# Mutating an antibody Fv against a KTSC domain protein

The target is a bacterial KTSC domain-containing protein, possibly one domain of a longer chain. Its site spans several β-strands and an adjoining acidic loop.

Target sequence: MPSTVIRRFVYDEMEENLWVEFTTGRRYVYSGVPHEVADAFRGAFAKGVYFNTRIRDRFPYREIVHEHPQAETQS

Starting antibody Fv: VH: EVQLVESGAEVKKPGSSVKVSCKASGGSFLNYYLSWVRQAPGQGLEWMGRILPAFGATRYAQKFQGRVTITADESTSTAYMELSSLRSEDTAVYYCARMGPGGLQFVFQYWGQGTTVTVSS VL: QSALTQPASVSGSLGQSVTISCTGTSSVNLGNNVVSWYQQHPGKAPNLMIYDSNRASGVSNRFSGSKSGNTASLTISGLQAEDEADYYCSSATRSPTFVFGGGTKLTVL

Antibody residues are marked heavy or light and numbered sequentially along each chain. All structures and binding outcomes here are computational estimates, and none has been measured.

## 1. Heavy p.Gly103Lys

Heavy Gly103, in CDR-H3, only grazes target Glu13. With lysine, predicted binding is stronger, and this variant becomes the current lead.

The pose shifts, and the lysine forms salt bridges with target Glu13 and Asp39. The gain probably comes from having a side chain long enough to reach this patch.

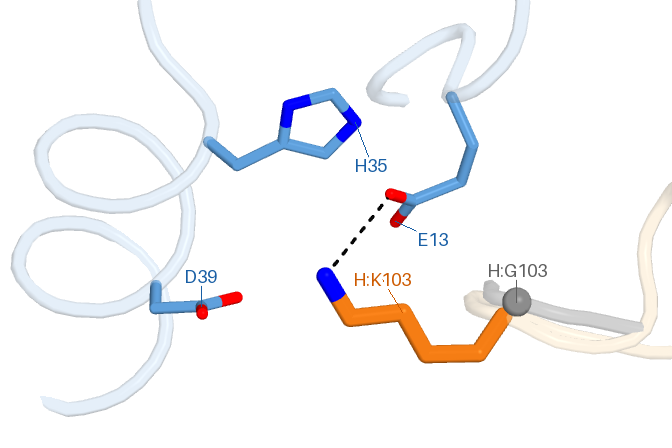
Heavy p.Gly103Lys near target Glu13, His35 and Asp39, with the old residue gray, the new one orange and target residues blue. In every panel, a dashed line is a polar contact in that particular model; the description keeps to bonds found in a majority of the models.

## 2. Heavy p.Leu30Glu

Heavy Leu30, in CDR-H1, makes marginal contact with target Arg8. Predicted binding is about the same with glutamate, so the current lead stays.

Despite its complementary charge, the glutamate hardly engages that arginine. Heavy Ala54 and Glu74 gain contact with it, while heavy Phe55 loses contact.

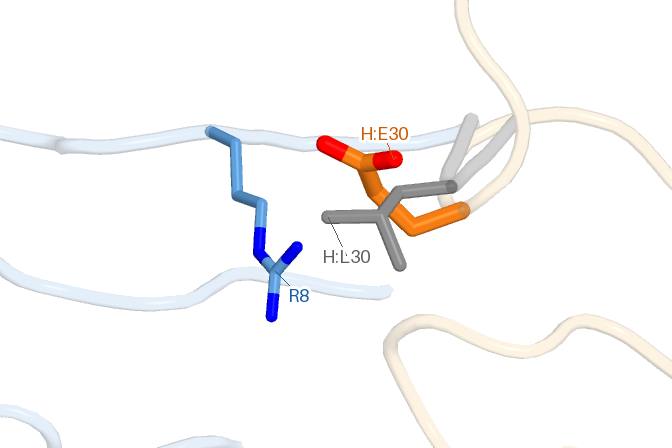
Heavy p.Leu30Glu beside target Arg8.

## 3. Light p.Pro96Ser

Light Pro96, in CDR-L3, rests against target Met14 and Glu15. The predicted effect is neutral, and the mutation is dropped.

Serine touches the same residues, suggesting that these contacts do not need the proline ring.

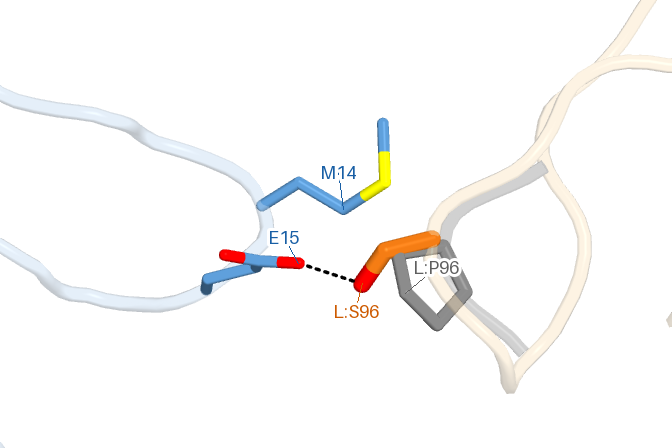
Light p.Pro96Ser with target Met14 and Glu15.

## 4. Heavy p.Gln105Leu

Heavy Gln105, in CDR-H3, hydrogen-bonds to the backbone of target Tyr11 and Glu13 and lies against the latter. Leucine is predicted to impair binding severely and is set aside.

The model cannot place this variant reliably, so its contacts are unknown. Leucine lacks glutamine's amide, and losing those hydrogen bonds is the likely cause.

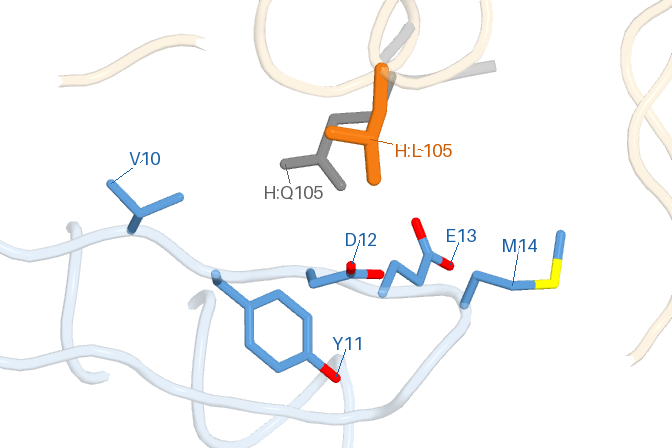
Heavy p.Gln105Leu with target Val10 through Met14.

## 5. Heavy p.Tyr33Phe

Heavy Tyr33, in CDR-H1, leans on target Asp12 and hydrogen-bonds to it. Removing its hydroxyl is predicted to improve binding, and heavy Phe33 joins Lys103 in the current lead.

The pose shifts, and the ring still meets the aspartate without the hydrogen bond. Perhaps the antibody settles better without the hydroxyl, but the contacts alone do not explain the gain.

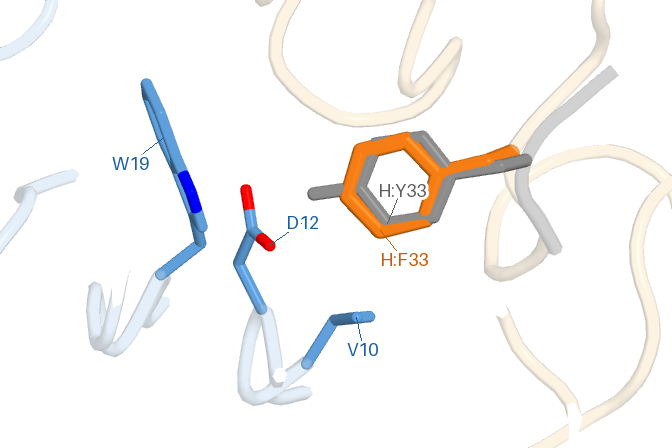
Heavy p.Tyr33Phe among target Val10, Asp12 and Trp19.

## 6. Heavy p.Ala54Lys

Heavy Ala54, in CDR-H2, hydrogen-bonds through its backbone to target Arg27. The lysine variant is far less likely to bind, by the model, so alanine stays.

In a shifted pose, lysine keeps that bond and pairs with target Glu21, but also presses close to target Arg8, which loses contact with heavy Phe55. Charge repulsion and added bulk plausibly outweigh the new salt bridge.

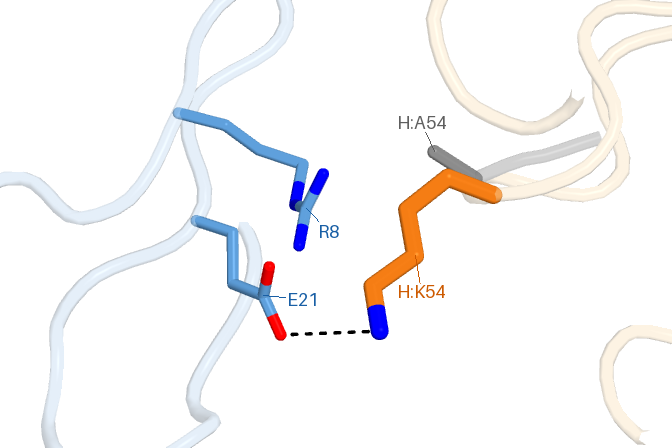
Heavy p.Ala54Lys with target Arg8 and Glu21.

## 7. Heavy p.Ala57Trp

Heavy Ala57, also in CDR-H2, sits against target Trp19. The predicted effect is strongly negative, and the current lead holds.

No dependable structure emerges. A reasonable inference is that an indole cannot fit where a methyl group already reaches the target.

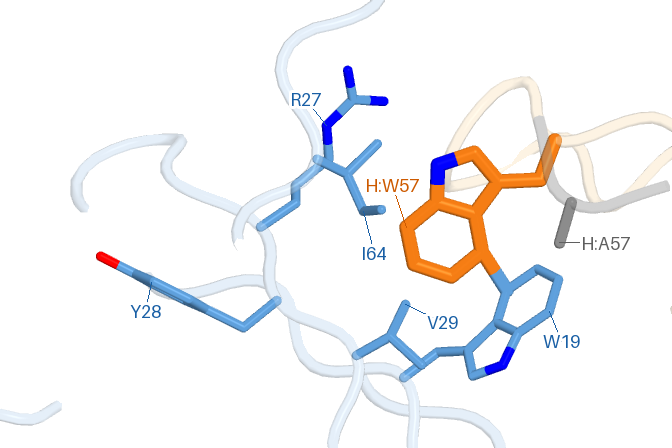
Heavy p.Ala57Trp with target Trp19, Arg27, Tyr28, Val29 and Ile64.

## 8. Heavy p.Leu52Thr

Heavy Leu52, in CDR-H2, makes hydrophobic contact with target Val10 and Trp19. Predicted binding is weaker with threonine, which is not kept.

Threonine skims the valine and misses the tryptophan, so it is probably a poor shape for this nonpolar patch. Among other rearrangements, heavy Arg50 loses its salt bridge to target Glu15.

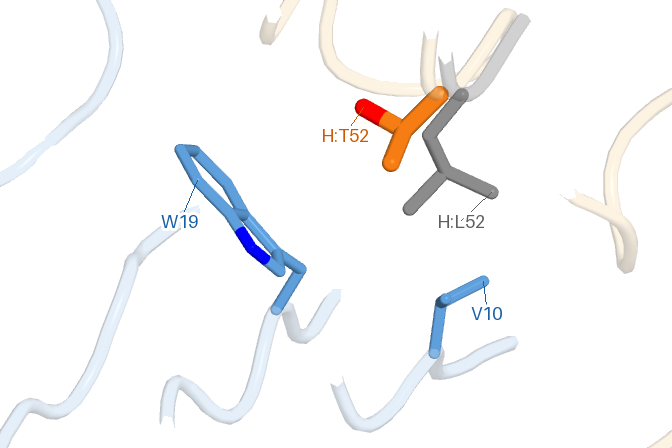
Heavy p.Leu52Thr beside target Val10 and Trp19.

## 9. Heavy p.Lys103Tyr

Heavy Lys103 runs along target Glu13 and forms salt bridges with it and Asp39. Tyrosine leaves predicted binding essentially unchanged, and lysine remains.

The tyrosine lies against target Glu13 and His35. Aromatic packing apparently compensates for the salt bridges, so reach may matter more here than charge.

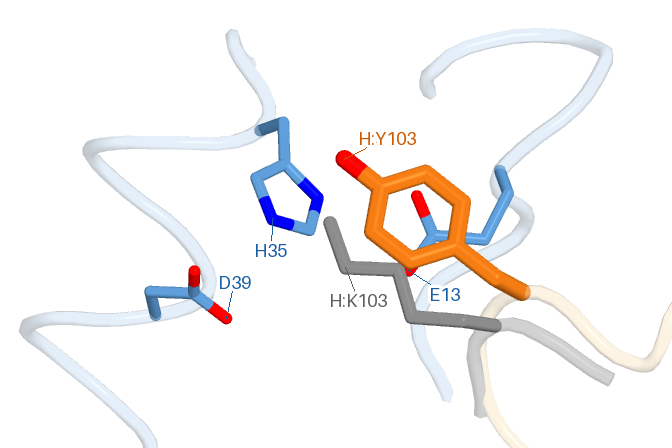
Heavy p.Lys103Tyr near target Glu13, His35 and Asp39.

## 10. Heavy p.Phe106Leu

Heavy Phe106, in CDR-H3, contacts target Glu13 and Met14. By the model, the variant is about as likely to bind as the current lead, which stands.

Leucine keeps only the methionine contact, while heavy Asn31 gains a hydrogen bond to target Arg8. A smaller hydrophobic side chain seems sufficient.

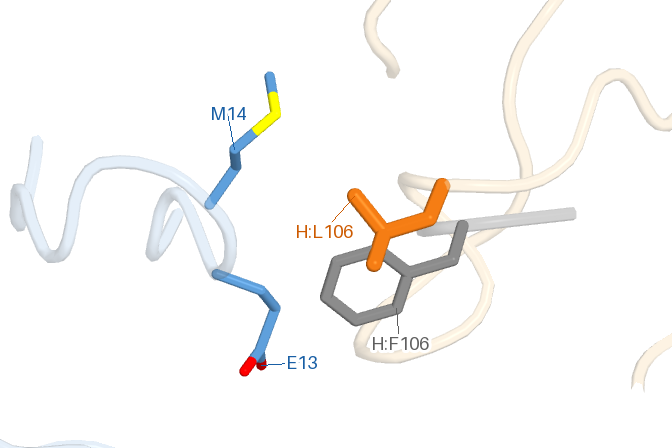
Heavy p.Phe106Leu with target Glu13 and Met14.

## 11. Heavy p.Leu30Gln and light p.Pro96Thr

Heavy Leu30 is at the fringe of target Arg8, and light Pro96 meets target Met14 and Glu15. Together the mutations have a neutral predicted effect, and neither is retained.

Both new residues keep the old contacts. The backbones of heavy Ala54 and Gly56 gain hydrogen bonds to target Arg8 and His68, respectively, while heavy Phe55 leaves the arginine.

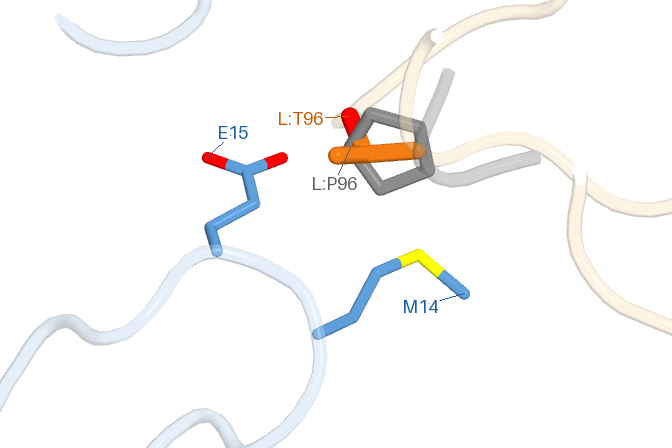
Light p.Pro96Thr beside target Met14 and Glu15.

## 12. Heavy p.Phe55Met and light p.Thr97Val

Heavy Phe55, in CDR-H2, spreads across target Arg8, Trp19, Val20, Glu21 and Arg27. Light Thr97, in CDR-L3, just brushes target Met14. Predicted binding holds level, and the pair is not carried forward.

The pose shifts, with heavy Met55 against target Asn17, Trp19 and Val29, and light Val97 against target Met14. Target Trp19 trades heavy Leu52 and Ala57 for heavy Leu30, and the salt bridge from heavy Arg50 to target Glu15 breaks. Gains may offset losses, but the mutations cannot be judged separately.

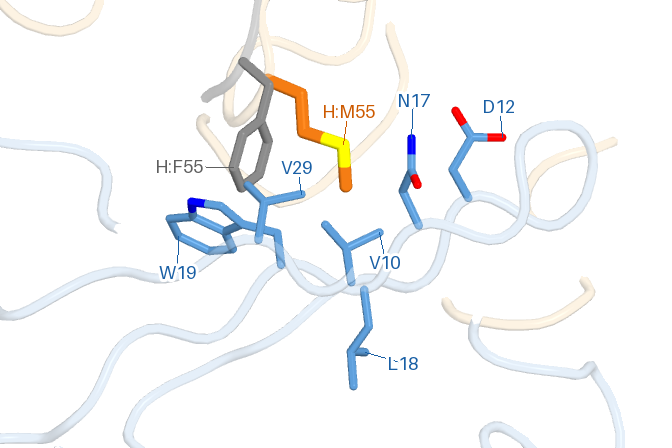
Heavy p.Phe55Met near target Asn17, Trp19 and Val29, with the old binder overlaid on the new pose.

## 13. Heavy p.Arg59Glu

In the current lead, heavy Arg59 of CDR-H2 makes only slight contact with target Glu15. Reversing its charge is predicted to impair binding, so arginine stays.

The two glutamates end up close together, the pose shifts, and heavy Arg50 loses its salt bridge to target Glu15. Repulsion from the acidic loop is the likely cause.

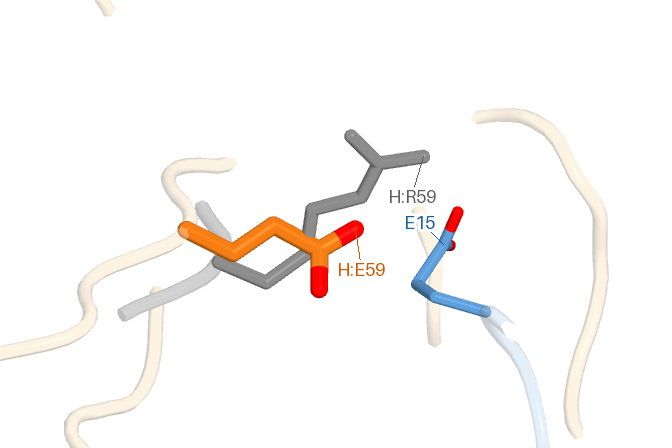
Heavy p.Arg59Glu beside target Glu15.

## 14. Heavy p.Leu52Phe

This step returns to heavy Leu52, which touches target Val10 and Trp19. Predicted binding is much weaker with phenylalanine, and leucine is retained.

The ring meets only the valine, while heavy Asn31 parts from target Val10 and heavy Phe55 from target Arg8. Since threonine also fares poorly, shape seems to matter beyond hydrophobicity.

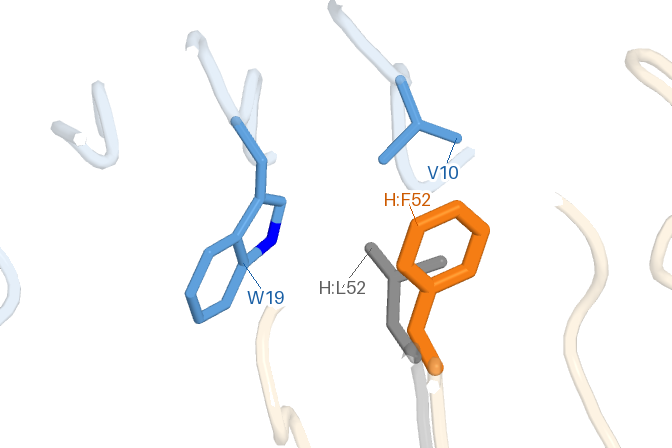
Heavy p.Leu52Phe with target Val10 and Trp19.

## 15. Light p.Pro96Leu

Light Pro96 still lies against target Met14 and Glu15. Leucine makes no appreciable difference to predicted binding and is not adopted.

It preserves both contacts, again suggesting a tolerant position. Heavy Asn31 adds a hydrogen bond to target Arg8, and heavy Arg59 settles against target Glu15.

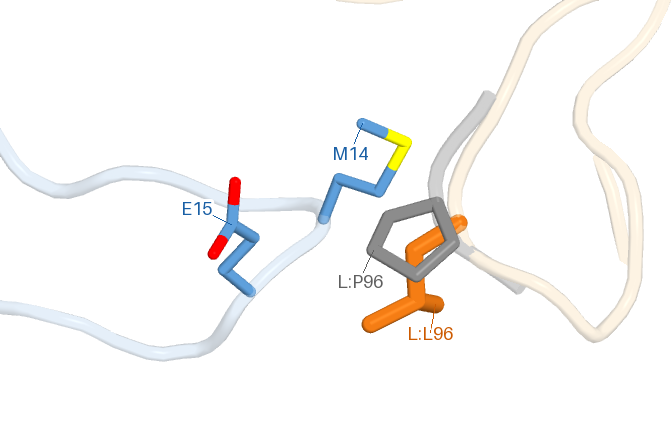
Light p.Pro96Leu near target Met14 and Glu15.

## 16. Heavy p.Leu30Ser and light p.Pro96Asn

Heavy Leu30 scarcely reaches target Arg8, while light Pro96 adjoins target Met14 and Glu15. The predicted effect is positive, and both mutations enter the current lead.

Their own contacts are unchanged. Target Arg8 loses heavy Phe55 but gains a hydrogen bond with the heavy Ala54 backbone and a salt bridge with heavy Glu74 in the framework. Each of these bonds also appears in a neutral step, so the contacts do not fully explain the gain, and neither mutation can be credited alone.

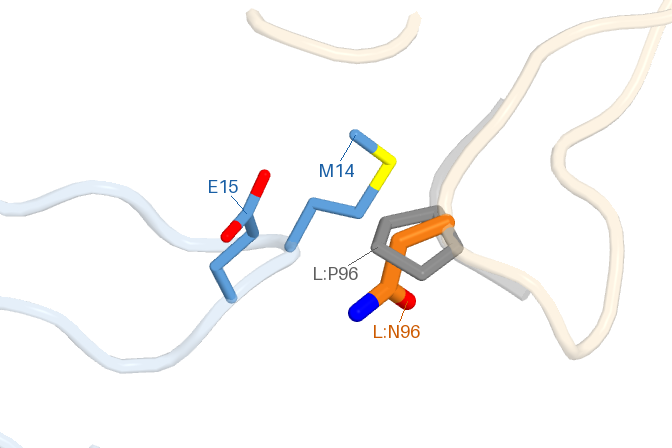
Light p.Pro96Asn with target Met14 and Glu15.

## 17. Heavy p.Gly102Lys

Heavy Gly102, in CDR-H3, makes glancing contact with target Glu13. Predicted binding is similar with lysine, and the current lead is unchanged.

The lysine rests against target Arg42 and forms no salt bridge, which may be why it adds little.

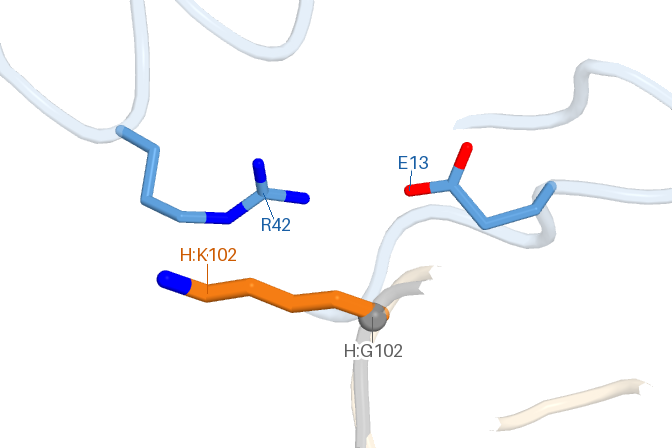
Heavy p.Gly102Lys near target Glu13 and Arg42.

## What this target wants

The best design of the series comes from step 16 and carries heavy p.Leu30Ser, p.Tyr33Phe and p.Gly103Lys with light p.Pro96Asn. Its predicted binding is much stronger than that of the start, and its interface is modelled with confidence.

Final sequence: VH: EVQLVESGAEVKKPGSSVKVSCKASGGSFSNYFLSWVRQAPGQGLEWMGRILPAFGATRYAQKFQGRVTITADESTSTAYMELSSLRSEDTAVYYCARMGPGKLQFVFQYWGQGTTVTVSS VL: QSALTQPASVSGSLGQSVTISCTGTSSVNLGNNVVSWYQQHPGKAPNLMIYDSNRASGVSNRFSGSKSGNTASLTISGLQAEDEADYYCSSATRSNTFVFGGGTKLTVL

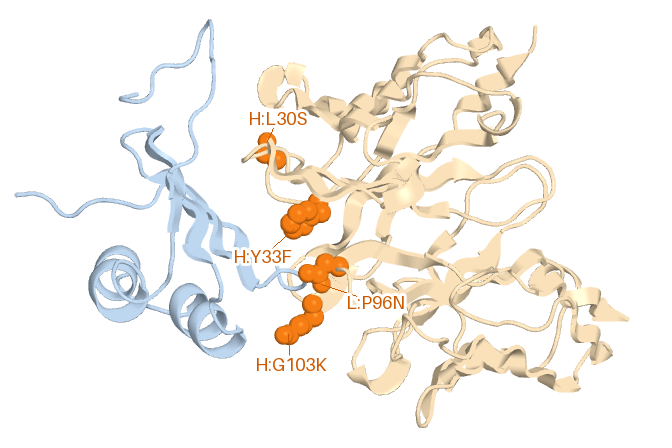
The final complex, with the target pale blue, the binder pale orange and side chains that differ from the start as orange spheres.

On the strands around target Val10 and Trp19, the predictions favor a closely fitted hydrophobic CDR-H2, with heavy Leu52 and Phe55 beside small residues at heavy 54 and 57. Methionine at heavy 55 is tolerated alongside light Val97, in a different pose.

Along the acidic loop, they favor heavy Gln105 for bonding to the target backbone, heavy Phe33 against target Asp12, and a long basic or aromatic side chain at heavy 103. Heavy Arg50 and Arg59 supply complementary charge, and heavy Phe106 and light Phe98 cover target Met14, though heavy Arg50 and light Phe98 are untested. Leucine also serves at heavy 106. Heavy 30 and light 96 accept varied side chains, with serine and asparagine favored as a pair.

The predictions argue against leucine at heavy 105, threonine or phenylalanine at heavy 52, lysine at heavy 54, a bulky ring at heavy 57 and negative charge at heavy 59.